The target is a DUF3168 domain-containing protein from Parabacteroides, or possibly one domain of it.

Target sequence: MSLLIGNHIFSVLTSDEDVKRIVEERIFPIVVPEQTKKSFVLYDEINVSGEYTKDGLIGDVTCVSVKCASERFETVSILADNVRMVLESSSKQYEGYSIEGSCLKNSTVGYDSGLYVFVLNFEFQTTY

Starting minibinder: SAEAYIRELQPGLPGEESPVARYYRNNPEYRRAYFKYLRQRFGDDAPETQAELDALVERILAEQ

Co-folded model of the target and the binder:
């Protein structure tokens, strides 16, 4: 079920005090509401693949793009650091699956339409 | 295709309403952005209304 990681990301980020201090409730899956100028987090580009061993399928690897945006470079840098720390430390057991861990694979930063944007590409592991 | 995309991103876990699904249900500005995105990405293949999207989702779930 490909959206399990999206629900996990949403729950973890909306519950973190350091992230909430910067973006409040502005954590968006897939799309950002038009005219959003205040700091936010968007996650998208969810891509799932199976992970196999010689004994068969053991789980999924899910790649997700997590984008942090703010009008100020210092603010977006802090937000990106907080998001990374929270997501890399979030392993959790749900009904029928586990998020075993995640890691940041790469990041870039840019400026677009009045906002600094860090793009954080994560890889999550799910076992069933 | 729009159907393939929506199939990969089905909202919610089995059982009670997920936080993402609740957010979607409670935020009309987000829903407008979502449909605009679908139209831009998929053109004529995209559902244009919530009723069309709901019908597509029901069909997808019935196939599972």
């Amino acid at each position: 079920m490909s959206l399990l990681i999206g629900n996990h990301i949403f729950s973890v980020l909306t519950s973190d005090e350091d992230v909430k201090r910067i973006v409040e409730e502005r954590i968006f899956p897939i799309v950002v509401p038009e005219q959003t100028k205040k700091s936010f987090v968007l996650y998208d580009e969810i891509n799932v693949s199976g992970e196999y061993t010689k004994d068969g399928l053991i789980g999924d690897v899910t790649c997700v793009s997590v984008k942090c945006a703010s009008e100020r470079f210092e603010t977006v840098s802090i937000l990106a650091d907080n998001v990374r720390m929270v997501l890399e430390s979030s392993s959790k057991q749900y009904e029928g699956y586990s998020i075993e861990g995640s890691c940041l694979k790469n990041s870039t930063v840019g400026y677009d339409s009045g906002l600094y944007v860090f793009v954080l590409n994560f890889e999550f592991q799910t076992t069933y | 295709s729009a159907e393939a995309y929506i199939r990969e991103l089905q909202p919610g876990l089995p059982g009670e309403e997920s936080p993402v699904a609740r957010y979607y249900r409670n935020n009309p500005e987000y829903r407008r952005a979502y449909f605009k995105y679908l139209r831009q990405r998929f053109g004529d293949d995209a559902p244009e209304t919530q009723a069309e999207l709901d019908a597509l989702v029901e069909r997808i779930l019935a196939e599972q």

All structures and outcomes here are computational predictions, and none comes from a binding experiment.

## Leucine at 18

What does leucine do in place of the binder's Ser18, a loop residue that hydrogen-bonds to the target's Asn7?

Result: The modelled interaction is essentially unchanged, so the starting design remains the template, the best design so far and the base for further mutations. Leu18 only grazes Asn7, and the binder shifts. Its Val20 leaves the target's Asn7 and Phe10, while its Tyr23 gains contact with Ile27 and hydrogen bonds to the backbone of Glu25 and Ile27. Gains and losses seem to cancel.

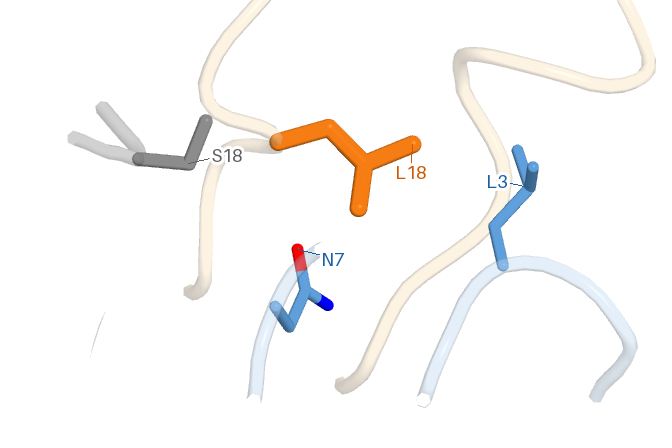
Leucine in place of Ser18 near the target's Leu3 and Asn7, with the old binder overlaid on the new pose, the old side chain gray, the new one orange and target residues blue. These views use one predicted model apiece and draw its polar contacts as dashes; the text follows the consensus of the predictions, so the two can differ.

## Positions 8, 18 and 30

How does the binder fare with alanine in place of Glu8, arginine in place of Ser18 and phenylalanine in place of Tyr30? Glu8 brushes the target's Leu3, and Ser18 bonds to Asn7. Tyr30, in the binder's third helix, lies against Pro29, Val31 and Pro33 and hydrogen-bonds to the Pro29 backbone.

Result: This variant is predicted to bind far worse, with no reliable placement on the target. Phenylalanine lacks tyrosine's hydrogen-bonding hydroxyl, which may matter, but any of the three mutations could contribute.

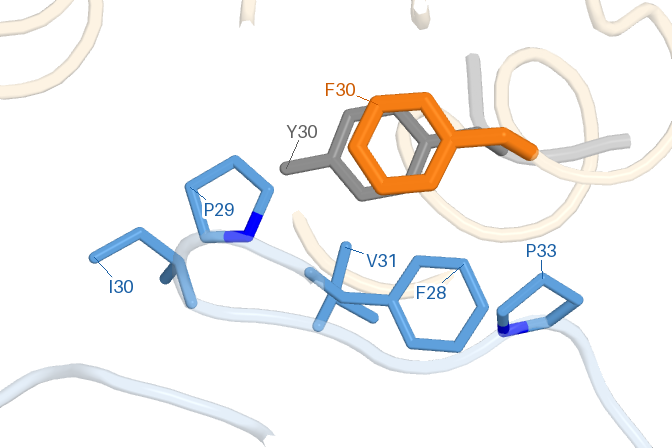
Phenylalanine in place of Tyr30, with the target's Phe28, Pro29, Ile30, Val31 and Pro33.

## Positions 8 and 20

What about threonine in place of Glu8 and lysine in place of Val20? Glu8 has only its faint touch on the target's Leu3, while Val20, in the second helix, rests against Asn7 and Phe10.

Result: The variant comes out far behind in the prediction, and its position is uncertain. A long, charged lysine plausibly suits the surface around Phe10 less than compact valine does, though its effect cannot be separated from the threonine's.

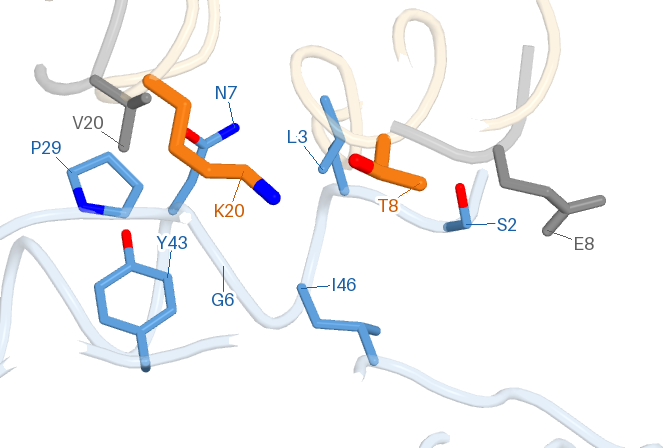
Lysine in place of Val20 and threonine in place of Glu8, overlaid on the template's pose near the target's Leu3, Asn7 and Pro29.

## Positions 20 and 36

What happens with glutamate in place of Val20 and aspartate in place of Lys36? Val20 contacts the target's Asn7 and Phe10, and Lys36 forms a salt bridge with its Glu34.

Result: The modelled interaction gets much weaker, and no dependable complex emerges. Aspartate would face Glu34 with a like charge, and glutamate would bring a charge to a largely nonpolar patch. Either could be responsible.

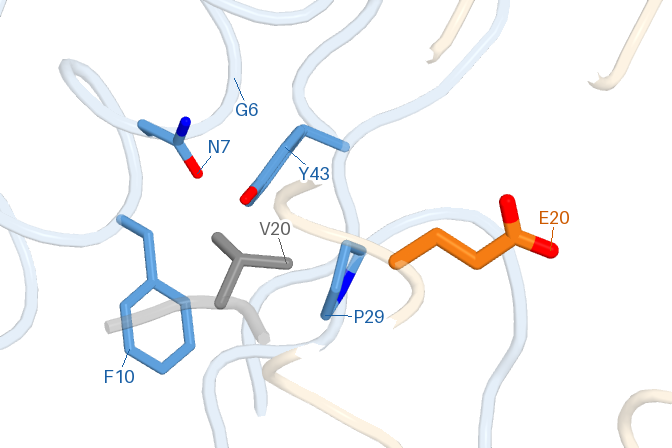
Glutamate in place of Val20, overlaid on the template's pose near the target's Asn7, Phe10 and Pro29.

## Aspartate at 30

What is the effect of aspartate alone in place of Tyr30, which covers the target's Pro29, Val31 and Pro33 and bonds to the Pro29 backbone?

Result: The binder is predicted to bind worse and cannot be placed with confidence. A short, charged side chain probably cannot replace a broad ring on this hydrophobic stretch.

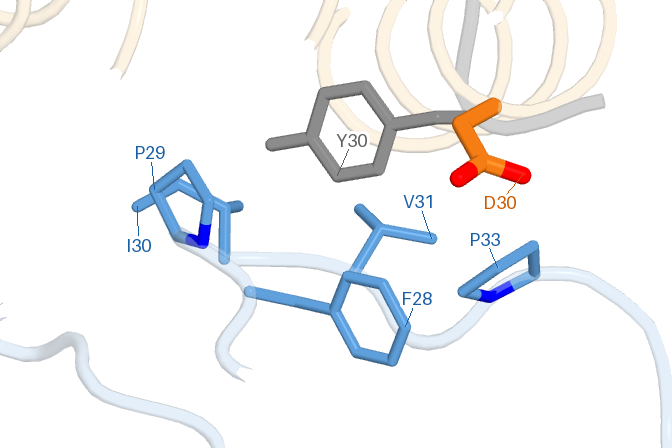
Aspartate in place of Tyr30, with the target's Phe28 through Val31 and Pro33.

## Positions 18, 20 and 30

How do threonine in place of Ser18, isoleucine in place of Val20 and methionine in place of Tyr30 work together? The original residues supply the hydrogen bond to the target's Asn7, contact with Asn7 and Phe10, and the ring over Pro29, Val31 and Pro33, respectively.

Result: The prediction puts this variant far behind, without a settled pose. The first two mutations are chemically mild, which makes the loss of tyrosine a natural suspect, but the combination does not isolate it.

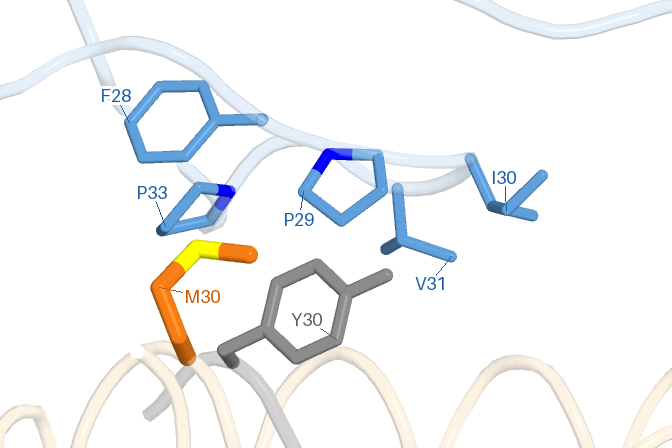
Methionine in place of Tyr30, with the target's Phe28 through Val31 and Pro33.

## Tryptophan at 33

What does tryptophan do in place of Ala33, whose methyl group on the third helix meets the target's Val31?

Result: Predicted binding is much worse, and the binder has no clear position. Alanine probably sits where helix and target come close, leaving too little room for a double ring.

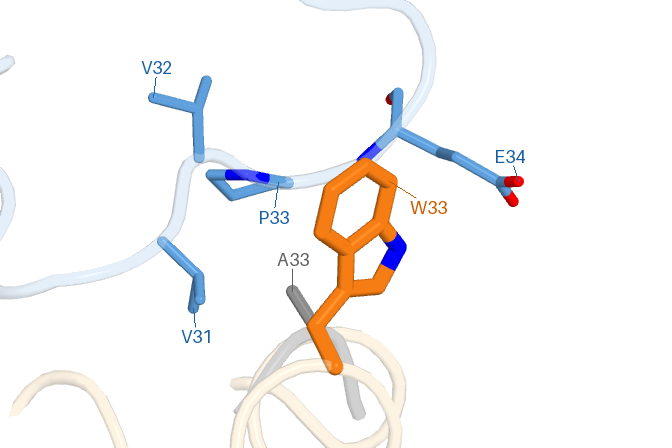
Tryptophan in place of Ala33, with the target's Val31, Val32, Pro33 and Glu34.

## Lysine at 37

How does lysine perform in place of Tyr37, which lies one helical turn beyond Ala33 and leans on the target's Ile30 and Val31?

Result: The modelled interaction gets weaker, with no trustworthy pose. These two greasy target side chains likely prefer an aromatic face to a flexible chain ending in a charge.

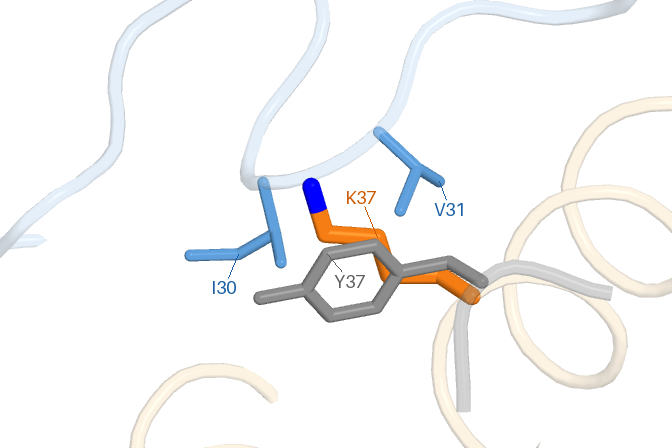
Lysine in place of Tyr37, with the target's Ile30 and Val31.

## Positions 9, 12 and 30

What follows from glutamine in place of both Leu9 and Gly12, plus valine in place of Tyr30? The first two have no steady target contact, while Tyr30 spans the target's Pro29, Val31 and Pro33.

Result: This variant is predicted to bind far worse, and its docking is unresolved. Valine has neither tyrosine's reach nor its hydroxyl. The glutamines might also disturb the binder's own shape, so the cause remains open.

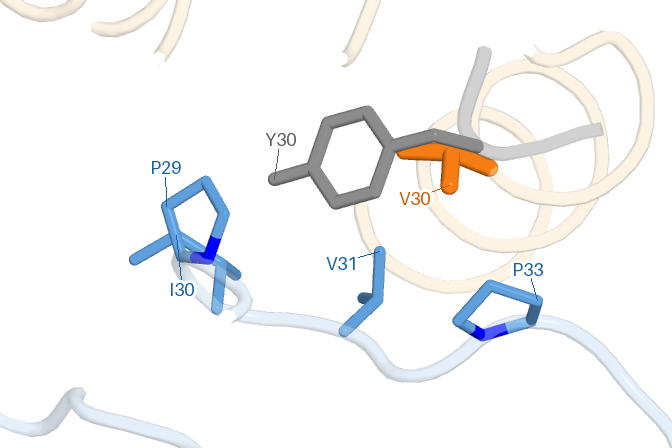
Valine in place of Tyr30, with the target's Pro29, Ile30, Val31 and Pro33.

## Tyrosine at 8

What does tyrosine do in place of Glu8, the first-helix residue that just brushes the target's Leu3?

Result: The modelled interaction gets much stronger, and this variant becomes the template. Tyr8 lies against Met1 and Leu3, whose nonpolar side chains probably suit a ring better than a carboxylate. The binder also shifts. Its Pro11 backbone bonds to the target's Asn7 and its Leu13 meets Asn7 and Tyr94, while Val20 leaves Asn7 and Phe10. Some of the gain may come from this repositioning.

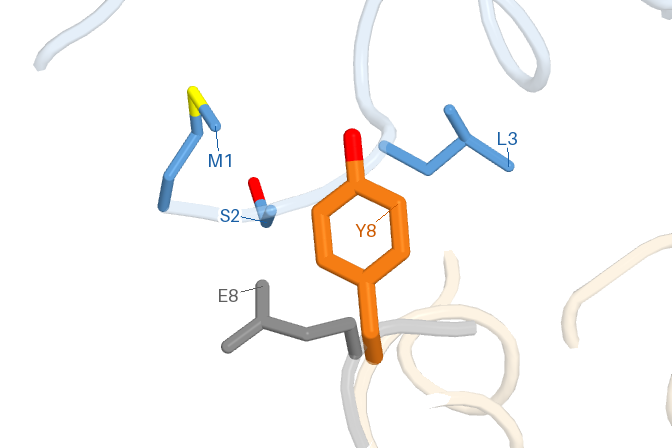
Tyrosine in place of Glu8 by the target's Met1, Ser2 and Leu3, with the old binder overlaid on the new pose.

## Positions 20, 32 and 33

What happens with serine in place of Val20, methionine in place of Arg32 and lysine in place of Ala33? In this template, Val20 touches the target's Pro29, Arg32 forms a salt bridge with Glu34, and Ala33 meets Val31.

Result: The variant falls far behind in the prediction, with no credible pose. Lysine may crowd position 33 as tryptophan seemed to, but the mutations also remove a positive charge and a nonpolar side chain from the interface.

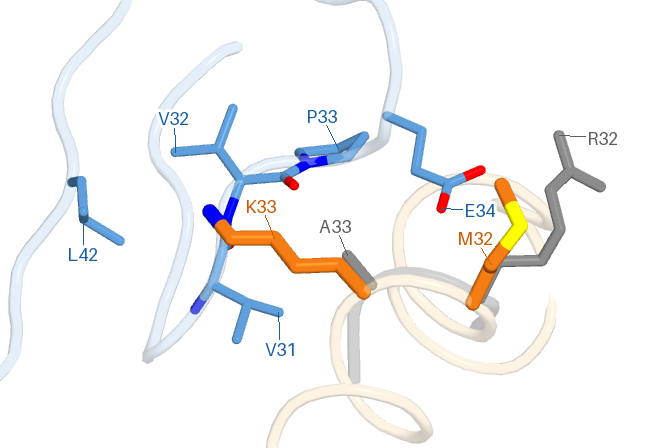
Lysine in place of Ala33 and methionine in place of Arg32, overlaid on the template's pose near the target's Val31 through Glu34.

## Positions 11, 33 and 37

How does the binder respond to arginine in place of Pro11 and leucine in place of both Ala33 and Tyr37? The Pro11 backbone bonds to the target's Asn7, Ala33 touches Val31, and Tyr37 covers Ile30 and Val31.

Result: It is predicted to bind much worse, and where it sits is unclear. Leucine is hydrophobic like this part of the target, but may be too bulky at 33 or the wrong shape at 37. The arginine's share is unknown.

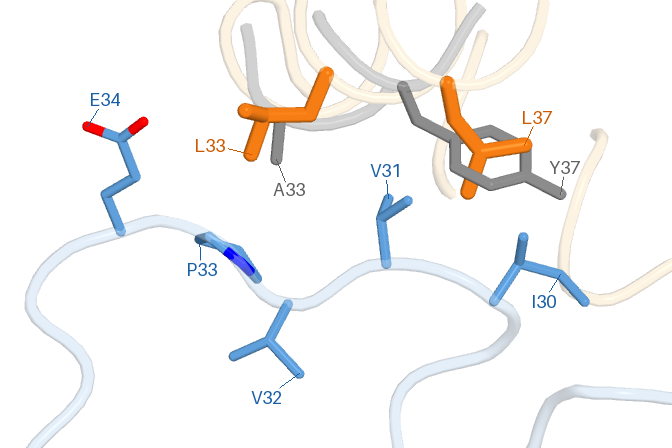
Leucine in place of Ala33 and Tyr37, with the target's Ile30 through Glu34.

## Positions 11, 22 and 23

What about arginine in place of Pro11, tyrosine in place of Arg22 and phenylalanine in place of Tyr23? Pro11 has its backbone bond to the target's Asn7, and Arg22 rests on Phe10. Tyr23 contacts Phe10, Ile27, Phe28 and Pro29 and bonds to the backbone of Glu25 and Ile27.

Result: The variant comes out far ahead in the prediction, and all three mutations enter the template. Tyr22 hydrogen-bonds to Glu25. Phe23 keeps all four nonpolar contacts without the hydrogen bonds, suggesting that the ring is what matters there. Arg11 merely skims Leu3. Elsewhere, the binder's Leu13, Pro19 and Tyr30 gain contact with Leu4, Asn7 and Phe28, respectively, while its Tyr34 leaves Val31.

No single mutation can take the credit. Since Arg11 is tolerated here, the leucines become the likelier problem in the previous variant.

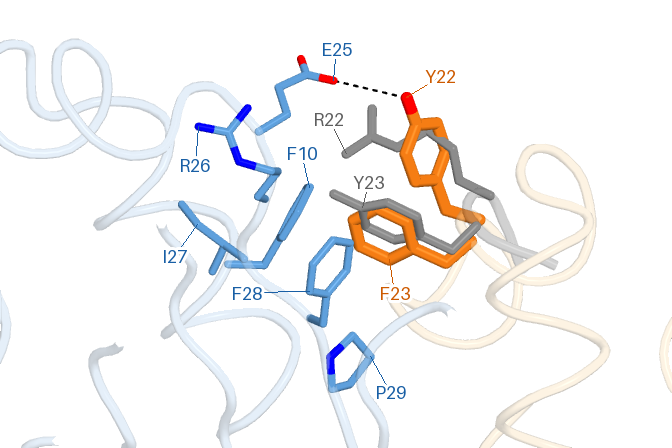
Phenylalanine in place of Tyr23 and tyrosine in place of Arg22, with the target's Phe10 and Glu25 through Pro29.

## Tryptophan at 27

What does tryptophan do in place of Asn27, a binder loop residue touching the target's Pro33?

Result: Predicted binding stays about level, and the template keeps asparagine. Trp27 reaches Arg26 and Phe28 as well as Pro33, while the binder's Arg32 loses its packing against Glu34. The contacts do not clearly explain why the broader coverage brings no gain.

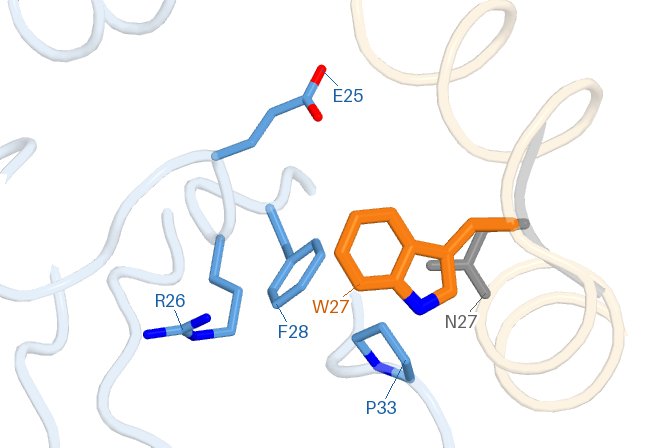
Tryptophan in place of Asn27, with the target's Glu25, Arg26, Phe28 and Pro33.

## Methionine at 30

How does methionine alone fare in place of Tyr30, which now touches the target's Phe28, Pro29, Val31 and Pro33 and bonds to the Pro29 backbone?

Result: The modelled interaction gets weaker, so tyrosine stays. Met30 keeps three neighbors but loses both the contact and the bond with Pro29. The binder's Tyr34 takes over that bond and touches Val31, but its Leu9, Pro19 and Asn27 lose contact with Ile30, Pro29 and Pro33, respectively. Tyrosine's pairing of ring and hydroxyl likely helps seat the wider interface.

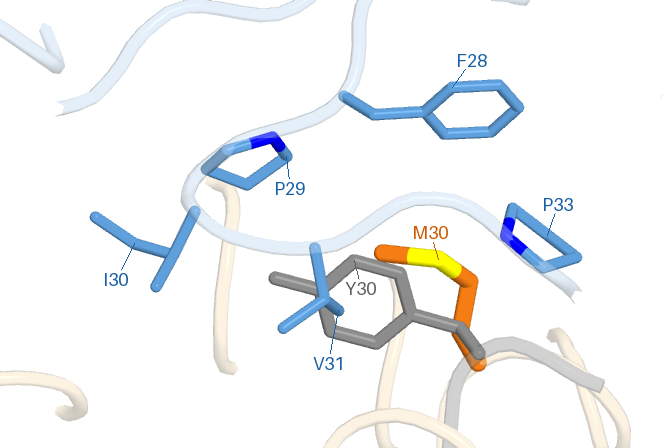
Methionine in place of Tyr30, beside the target's Phe28, Pro29, Ile30, Val31 and Pro33.

## Positions 29 and 33

What comes of valine in place of Glu29 and serine in place of Ala33? The binder's Glu29 lies against the target's Pro33 and Glu34, with a backbone-to-backbone hydrogen bond to the latter. Ala33 touches Val31 and Pro33.

Result: The variant is predicted to bind better, and both mutations are kept. Val29 retains both neighbors, and Ser33 now bonds to the Glu34 backbone. The backbones of the binder's Leu13 and Glu17 gain bonds to Asn7, and that of Tyr8 to Leu3, while Asn27 loses its packing against Pro33 and Arg32 against Glu34. Removing a negative charge beside Glu34 may help, as may a hydroxyl small enough for position 33, but neither is tested alone.

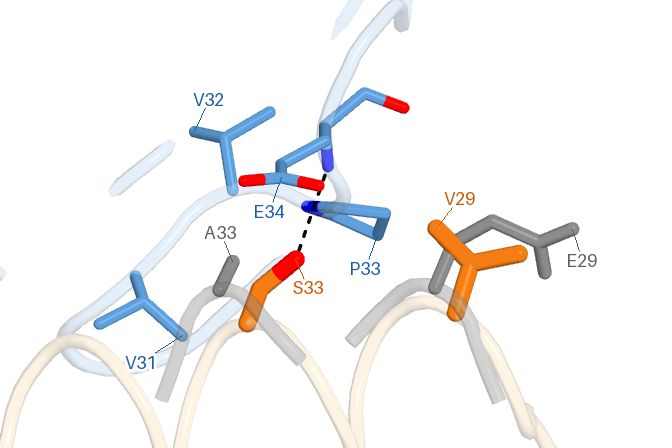
Serine in place of Ala33 and valine in place of Glu29, with the target's Val31 through Glu34.

## The resulting design

The best design overall carries Tyr8, Arg11, Tyr22, Phe23, Val29 and Ser33. It is predicted to bind far better than the start, with a confidently modelled interface.

Final sequence: SAEAYIRYLQRGLPGEESPVAYFYRNNPVYRRSYFKYLRQRFGDDAPETQAELDALVERILAEQ

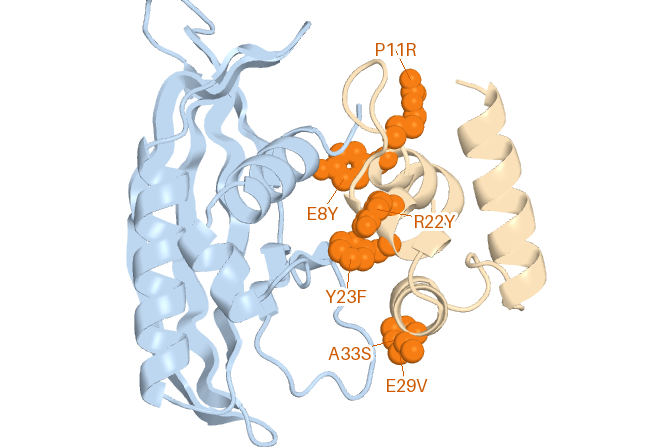
The whole final complex, with the target pale blue, the binder pale orange and side chains that differ from the start as orange spheres.

## What this target wants

The predictions favor aromatic side chains on the target's nonpolar patches. Single mutations give the clearest support: binder Tyr8 against Met1 and Leu3, Tyr30 across Phe28, Pro29, Val31 and Pro33 with its backbone hydrogen bond, and Tyr37 over Ile30 and Val31. Charged residues do worse at all three positions, and even methionine falls short at 30.

Evidence from combined mutations favors Phe23 against the target's Phe10 and Ile27 through Pro29, with Tyr22 bonding to Glu25. Near the target's Glu34, it favors uncharged Val29, small Ser33 and positive Lys36. The binder's Leu13, Pro19 and Val20 add nonpolar contact, while its loop backbone bonds to the target's Asn7.

The predictions argue against bulk at binder position 33 and, less firmly, against charge at 20 or an acid at 36. A larger hydrophobic side chain is no guarantee, since leucine at 18 and tryptophan at 27 leave predicted binding about where it was.